Side-chain edits to a minibinder against a DUF5678 protein

The target was a DUF5678 domain-containing protein from Spirochaetia, possibly a single domain of it. Its site combined hydrophobic residues at the N-terminus, a helix with an acidic start, a short strand, and a C-terminal helix and tail.

Target sequence: MFELENKYYNEHKEEYRKKYLGKHLVIHGNELKGVYDNDGDAFNEAIKTMKPGTFMIKIVTATDEEEIQRFMSRVYVK

The starting design was a three-helix minibinder of 71 residues: SDEIYYQIALQYKEELEEFLKKAKGDPKLEKLIKENIAVVEELMKTDPKQAAQMGAAYVLFFLQKHPDRFQ

Computed backbone of the complex, before any changes:
């Protein structure tokens, strides 16, 4: 699941780190569907036209290590 | 390692399951939470890192858009 979307992001990663640092991307197939300020807005807009499980949400971070820290931070902050 | 990601994904799945209990009486919201749980469960089998990432995004969506229900 999302192998195509992960490949798409990795191919554009350097460009998107310059353009969209700190933004939340909605990716479906080989296409960037939207750019949002947070996961809530990204998911809310994506489900208007796509079913859950068909689109990937990706936070644009400066490094892969920071990406991991972002999804782990909710666990640690508590 | 994939085990750490699996453990994080499991925690987010359990959080979504708690949200599902809190969503009783709202069939549209229940359906959406169930769909998100199913995505995390499928990803946990094949890509635990992605499962953790999507689980986090789903939990944050519910907290951001329905704070008085899920806080």
């Amino acid at each position: 699941m999302f192998e195509l979307e992960n490949k798409y992001y990795n191919e554009h990663k350097e460009e998107y780190r310059k353009k969209y640092l700190g933004k939340h991307l909605v990716i479906h197939g080989n296409e960037l569907k939207g750019v949002y300020d947070n996961d809530g807005d990204a998911f809310n807009e994506a489900i208007k036209t796509m079913k859950p499980g068909t689109f990937m949400i990706k936070i644009v971070t400066a490094t892969d290590e920071e990406e991991i820290q972002r999804f782990m931070s909710r666990v640690y902050v508590k | 390692s994939d085990e750490i990601y699996y453990q994080i994904a499991l925690q987010y799945k359990e959080e979504l399951e708690e949200f599902l209990k809190k969503a009783k009486g709202d069939p549209k919201l229940e359906k959406l939470i169930k769909e998100n749980i199913a995505v995390v469960e499928e990803l946990m089998k094949t890509d635990p890192k992605q499962a953790a990432q999507m689980g986090a995004a789903y939990v944050l969506f519910f907290l951001q858009k329905h704070p008085d229900r899920f806080q």

All structures and changes in binding described here were computed, not measured. Each round edited the best binder so far, called the incumbent.

Round 1 combined Ile8→Leu, Val39→Thr, Met54→Asp and Leu60→Asn. On the target, the original residues touched Met72, Gly53, the Phe2 and Met56 pair, and Asp39, respectively. The variant was predicted to bind far less tightly and was discarded. It could not be placed reliably. A charge against hydrophobic Phe2 and Met56 was a plausible cause, although no edit was isolated.

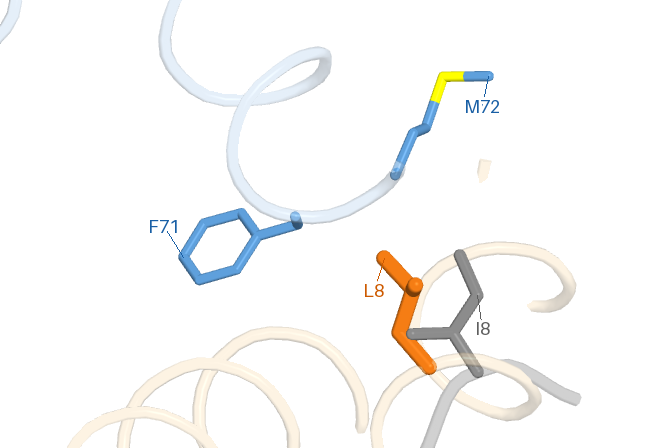
Ile8→Leu beside target Phe71 and Met72, with the old side chain gray, the new one orange and target residues blue. In every panel, a dashed line is a polar contact in that particular model; the text counts only contacts that most of the models share.

Round 2 made Glu15→Leu, Glu35→Asn, Glu42→Asp and Ala56→Arg. Glu15 had formed salt bridges with target Arg74 and Lys78, while the others lay against target Pro52, Met1 and Phe71, respectively. Relative to the incumbent, this was a far poorer predicted binder. No dependable pose emerged, leaving the responsible edit unidentified.

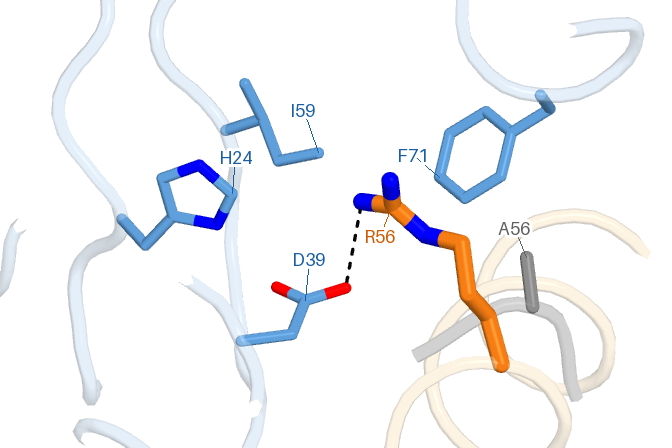
Ala56→Arg with target His24, Asp39, Ile59 and Phe71.

Round 3 tested Val39→Ala, where the binder's second helix rested on target Gly53. The variant ranked far below the incumbent in predicted binding, and the starting design stood. Its position on the target was uncertain. Because glycine has no side chain, the binder probably had to supply the packing volume here, and alanine offered too little.

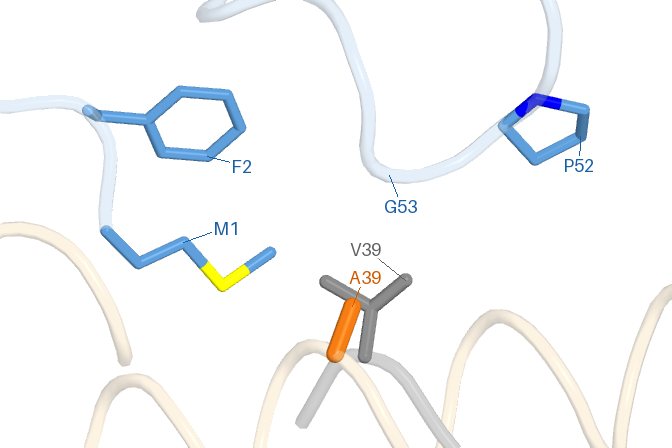
Val39→Ala with target Met1, Phe2, Pro52 and Gly53.

Round 4 introduced Phe61→Tyr in the third helix, whose ring lay against target Gly40, Phe43 and Asn44. The prediction was an improvement, and the variant became the incumbent. Tyrosine kept the same partners, with no hydrogen bond evident for its hydroxyl. Elsewhere, binder Gln50 exchanged a hydrogen bond to target Asn6 for one to the Ile57 backbone. The local contacts did not explain the gain.

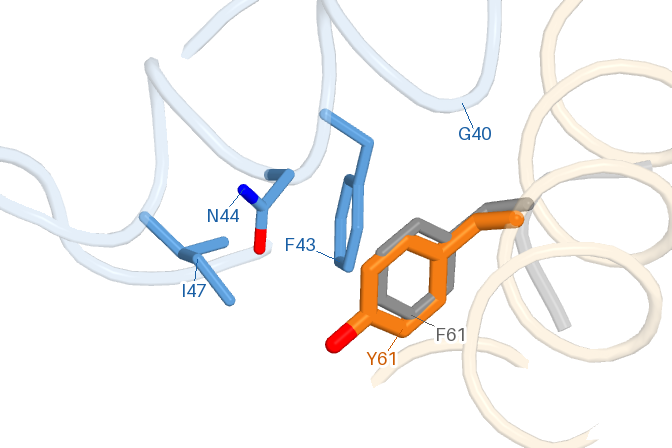
Phe61→Tyr with target Gly40, Phe43, Asn44 and Ile47.

Round 5 paired Tyr12→Met with Leu43→Met. Tyr12, in the first helix, had hydrogen-bonded to the target's Phe71 backbone and touched Arg74 and Val75; Leu43 had met target Met1 and Phe2. The pair greatly hurt predicted binding and was dropped. No reliable complex resulted. Methionine's side chain cannot donate tyrosine's hydrogen bond, which may have mattered, though either edit could have been responsible.

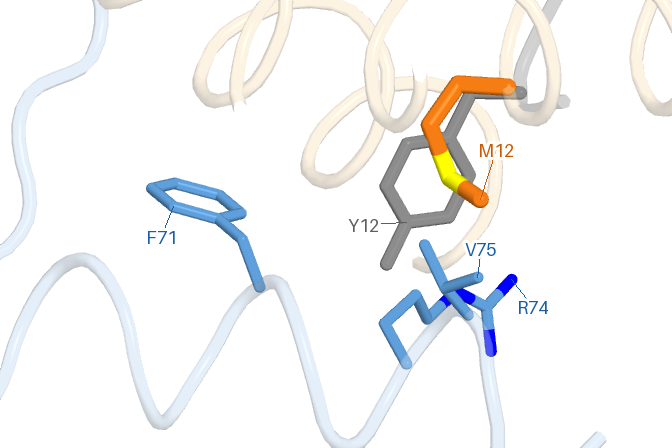
Tyr12→Met with target Phe71, Arg74 and Val75.

Round 6 comprised Leu32→Tyr, Ala57→Met, Tyr58→Met and Gln64→Asn. Leu32 and Tyr58 had both touched target Phe43, Ala57 had sat against target Asp39 and Ile57, and Gln64 had hydrogen-bonded to target Asn38. Modelled binding worsened sharply, so the incumbent remained. The binder shifted: Tyr32 only grazed the target, both methionines met target Phe43, and Asn64 had no stable partner. Extra bulk at position 57 may have displaced the helix.

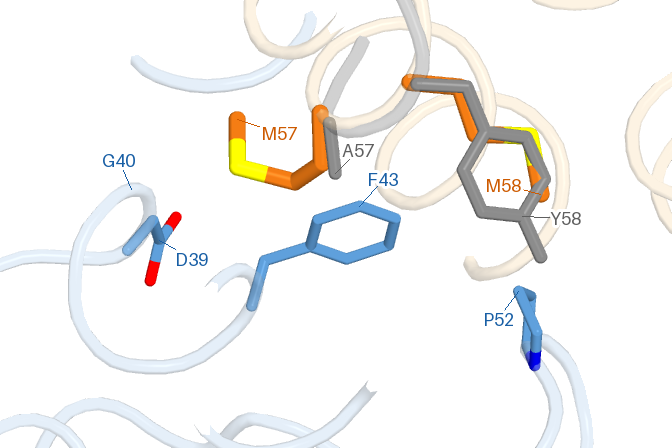
Ala57→Met and Tyr58→Met with target Asp39, Gly40, Phe43 and Pro52, the old binder laid onto the new pose.

Round 7 applied Gln64→Glu to that same partner of target Asn38. Taken alone, the edit was expected to loosen binding greatly, and it was rejected. Glutamate still formed a hydrogen bond, now to the target's Gly40 backbone. Since the two side chains are nearly identical in shape, the likely cost was negative charge near target Asp39 and Asp41.

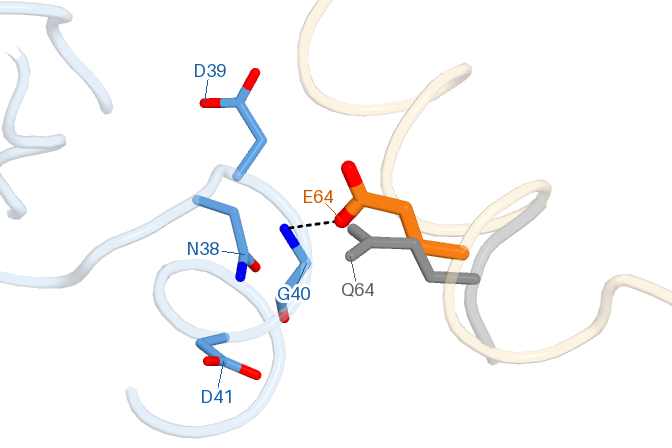
Gln64→Glu with target Asn38, Asp39, Gly40 and Asp41.

Round 8 combined Glu15→Gln, at the salt bridges to target Arg74 and Lys78, with Met54→Gln, against target Phe2, Met56 and Ile57. The edits made a better predicted binder, and both were carried forward. Gln54 retained the packing with Phe2 and Met56 and added a hydrogen bond to the Ile57 backbone. Gln15 merely brushed the target's tail, but binder Tyr12 gained hydrogen bonds to the backbone there. These bonds may have supplied the gain, and the salt bridges appeared dispensable.

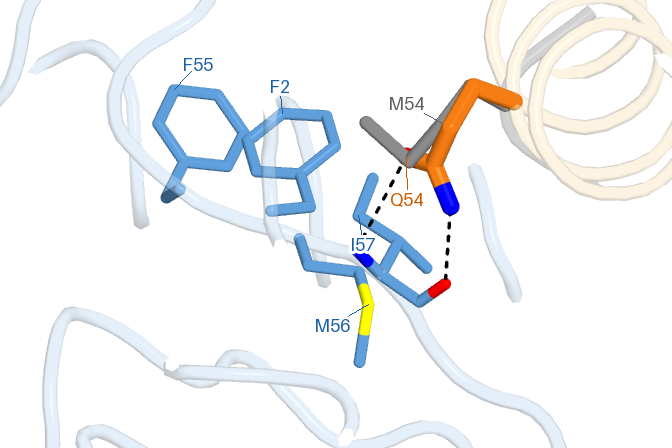
Met54→Gln with target Phe2, Phe55, Met56 and Ile57.

Round 9 made Gln15→Ala, Leu60→Gln, Tyr61→Phe and Gln64→Asn. On the target, the old residues had respectively skimmed the tail, touched Arg74, covered the Phe43 patch and hydrogen-bonded to the Gly40 backbone. In predicted binding, the variant fell far below the incumbent. Phe61 kept its contacts and Gln60 met target Asp39, but Asn64 lost the hydrogen bond. Asparagine, one methylene shorter, may have lacked the reach, though the other edits clouded that inference.

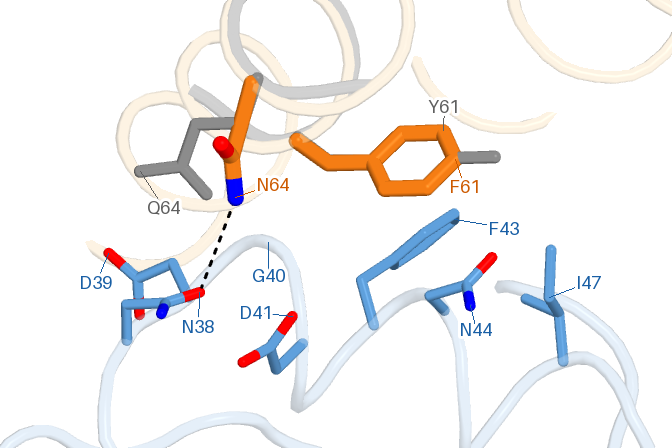
Tyr61→Phe and Gln64→Asn with target Asn38, Gly40, Phe43 and Asn44.

Round 10 joined Tyr5→Phe, against target Ile68 and Phe71, to Lys65→Leu, against target Asn44. A large impairment was predicted, and neither edit was kept. Phe5 preserved its packing and added target Met72, whereas Leu65 made no lasting contact. Losing a positive charge near the target's acidic helix was one explanation, and losing the tyrosine hydroxyl another.

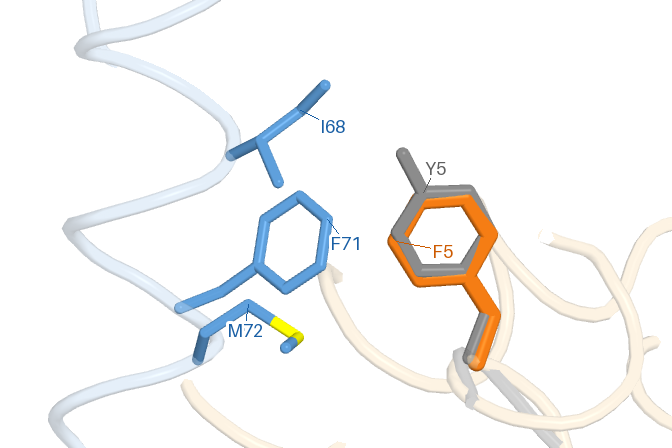
Tyr5→Phe with target Ile68, Phe71 and Met72.

Round 11 examined Leu43→Glu, where the second helix covered target Met1 and Phe2. It hurt computed binding severely and was set aside. Glutamate hydrogen-bonded to the Met1 backbone but no longer touched Phe2, suggesting that a polar bond could not repay the lost hydrophobic packing.

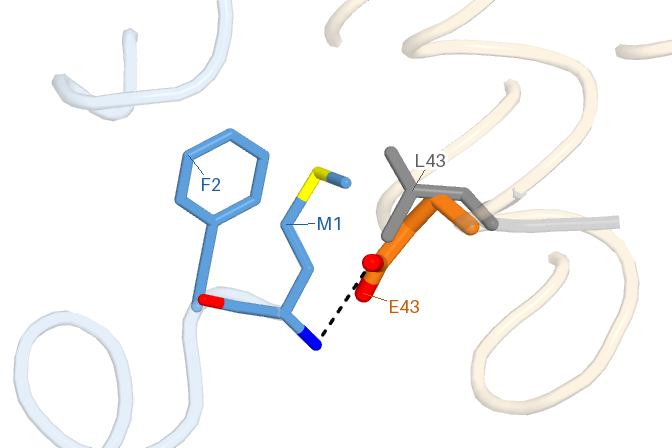
Leu43→Glu with target Met1 and Phe2.

Round 12 brought Gln54→Val and Ala57→Phe. Gln54 had touched target Phe2 and Met56 and bonded to the Ile57 backbone, while Ala57 had fitted against target Asp39 and Ile57. Predicted binding worsened greatly, and the incumbent stayed. No trustworthy pose was found. Valine cannot make glutamine's side-chain hydrogen bond, and phenylalanine probably crowded a close approach, as methionine may have in round 6.

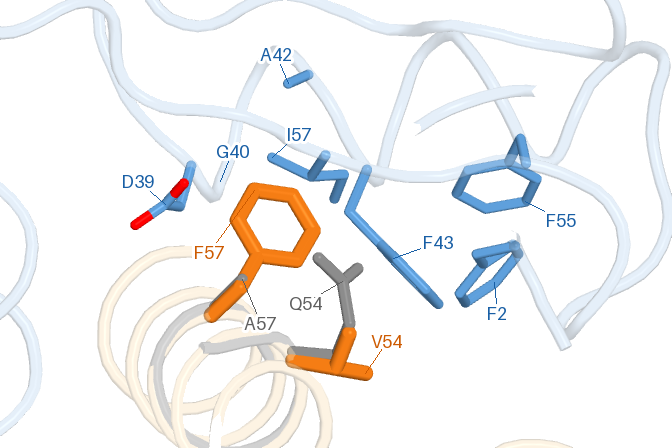
Gln54→Val and Ala57→Phe laid onto the earlier design's pose, with target Phe2, Asp39, Phe43 and Ile57.

Round 13 made Phe70→Tyr at a binder loop position with no consistent target contact. The variant was expected to bind about as tightly as the incumbent, which was retained. Tyrosine only grazed target Tyr76, so the position was probably too peripheral for a hydroxyl to matter.

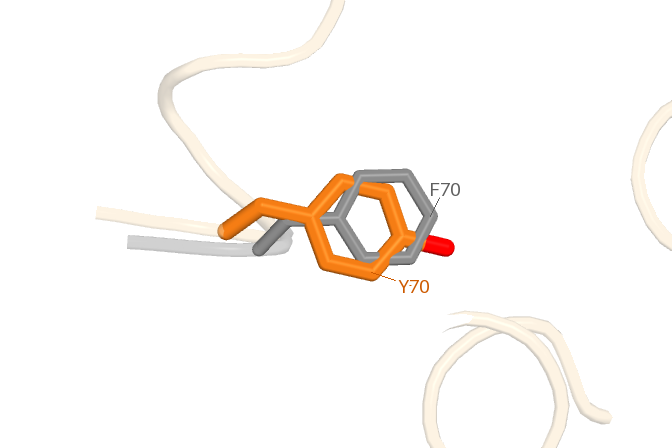
Phe70→Tyr, with no target residue close enough to be drawn.

Round 14 tested Tyr61→Phe alone, against target Gly40, Phe43 and Asn44. The reversion gave a roughly equivalent predicted binder, and tyrosine stayed. The ring kept all its partners. The hydroxyl's advantage in round 4 thus seemed to depend on context, and the loss in round 9 probably involved the other edits.

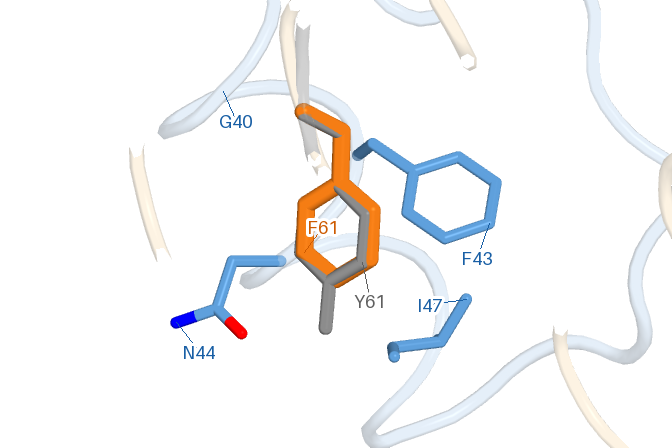
Tyr61→Phe with target Gly40, Phe43, Asn44 and Ile47.

Round 15 combined Ile8→Phe, Gln53→Glu, Ala56→Tyr and Leu60→Met. Ile8 had touched target Met72 and Val75, and Leu60 target Arg74. Gln53 and Ala56 had both met target Phe71, with Gln53 also hydrogen-bonding to target Glu67. The variant ranked above the incumbent in predicted binding and replaced it. Phe8 lay on target Met72 and Ser73, Tyr56 spanned target Phe71 and Val75, and Met60 met target Asp39. Glu53 formed a salt bridge with target Lys58, despite the like charge of nearby Glu67. Broader aromatic packing and the new ion pair may both have helped, but their shares could not be separated.

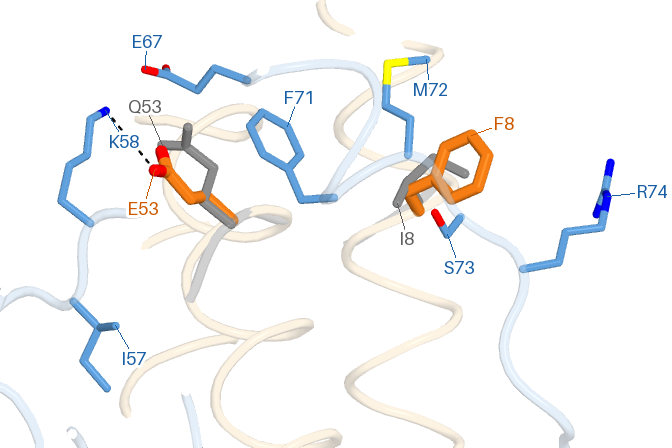
Gln53→Glu and Ile8→Phe with target Lys58, Glu67, Phe71, Met72 and Ser73.

Round 16 made Gln15→Met, where glutamine now rested on target Val75 and Val77. The prediction was essentially no change, and the edit was not adopted. Methionine touched only Val75, so greater hydrophobicity apparently bought no extra packing.

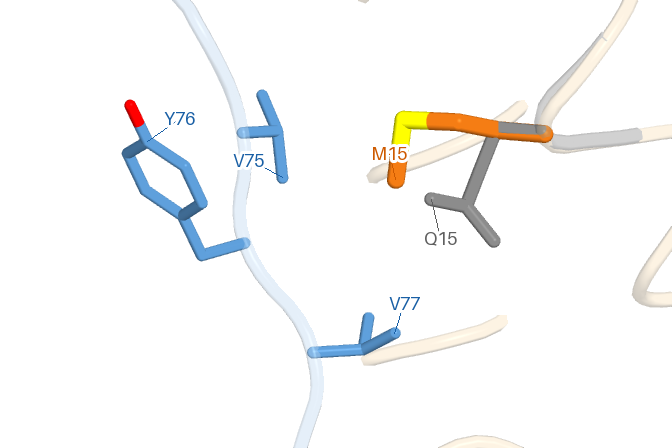
Gln15→Met with target Val75, Tyr76 and Val77.

The best design came from round 15 and was predicted to bind far better than the start. It carried Ile8→Phe, Glu15→Gln, Gln53→Glu, Met54→Gln, Ala56→Tyr, Leu60→Met and Phe61→Tyr.

Final sequence: SDEIYYQFALQYKEQLEEFLKKAKGDPKLEKLIKENIAVVEELMKTDPKQAAEQGYAYVMYFLQKHPDRFQ

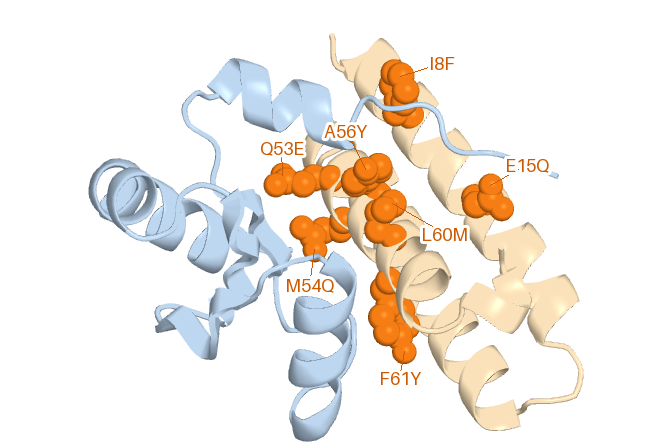
The final complex, with the target pale blue, the binder pale orange and side chains that differ from the start as orange spheres.

Overall, the predictions favored hydrophobic packing supported by hydrogen bonds to the target's backbone. The clearest preferences on the binder were for valine over alanine at 39, against target Gly53; leucine over glutamate at 43, against target Met1 and Phe2; and neutral glutamine over glutamate at 64, beside the acidic helix. Either phenylalanine or tyrosine at 61 could cover target Phe43.

Less directly, combined edits favored aromatic residues at binder positions 8, 12 and 56 along target Phe71 to Val75, glutamine at 54 for the target's Ile57 backbone, glutamate at 53 for target Lys58, a small residue at 57, and retention of Tyr5 and Lys65. The predictions argued against shrinking positions 39 or 64, enlarging 57, and placing acidic side chains against target Phe2 or near target Asp39 and Asp41.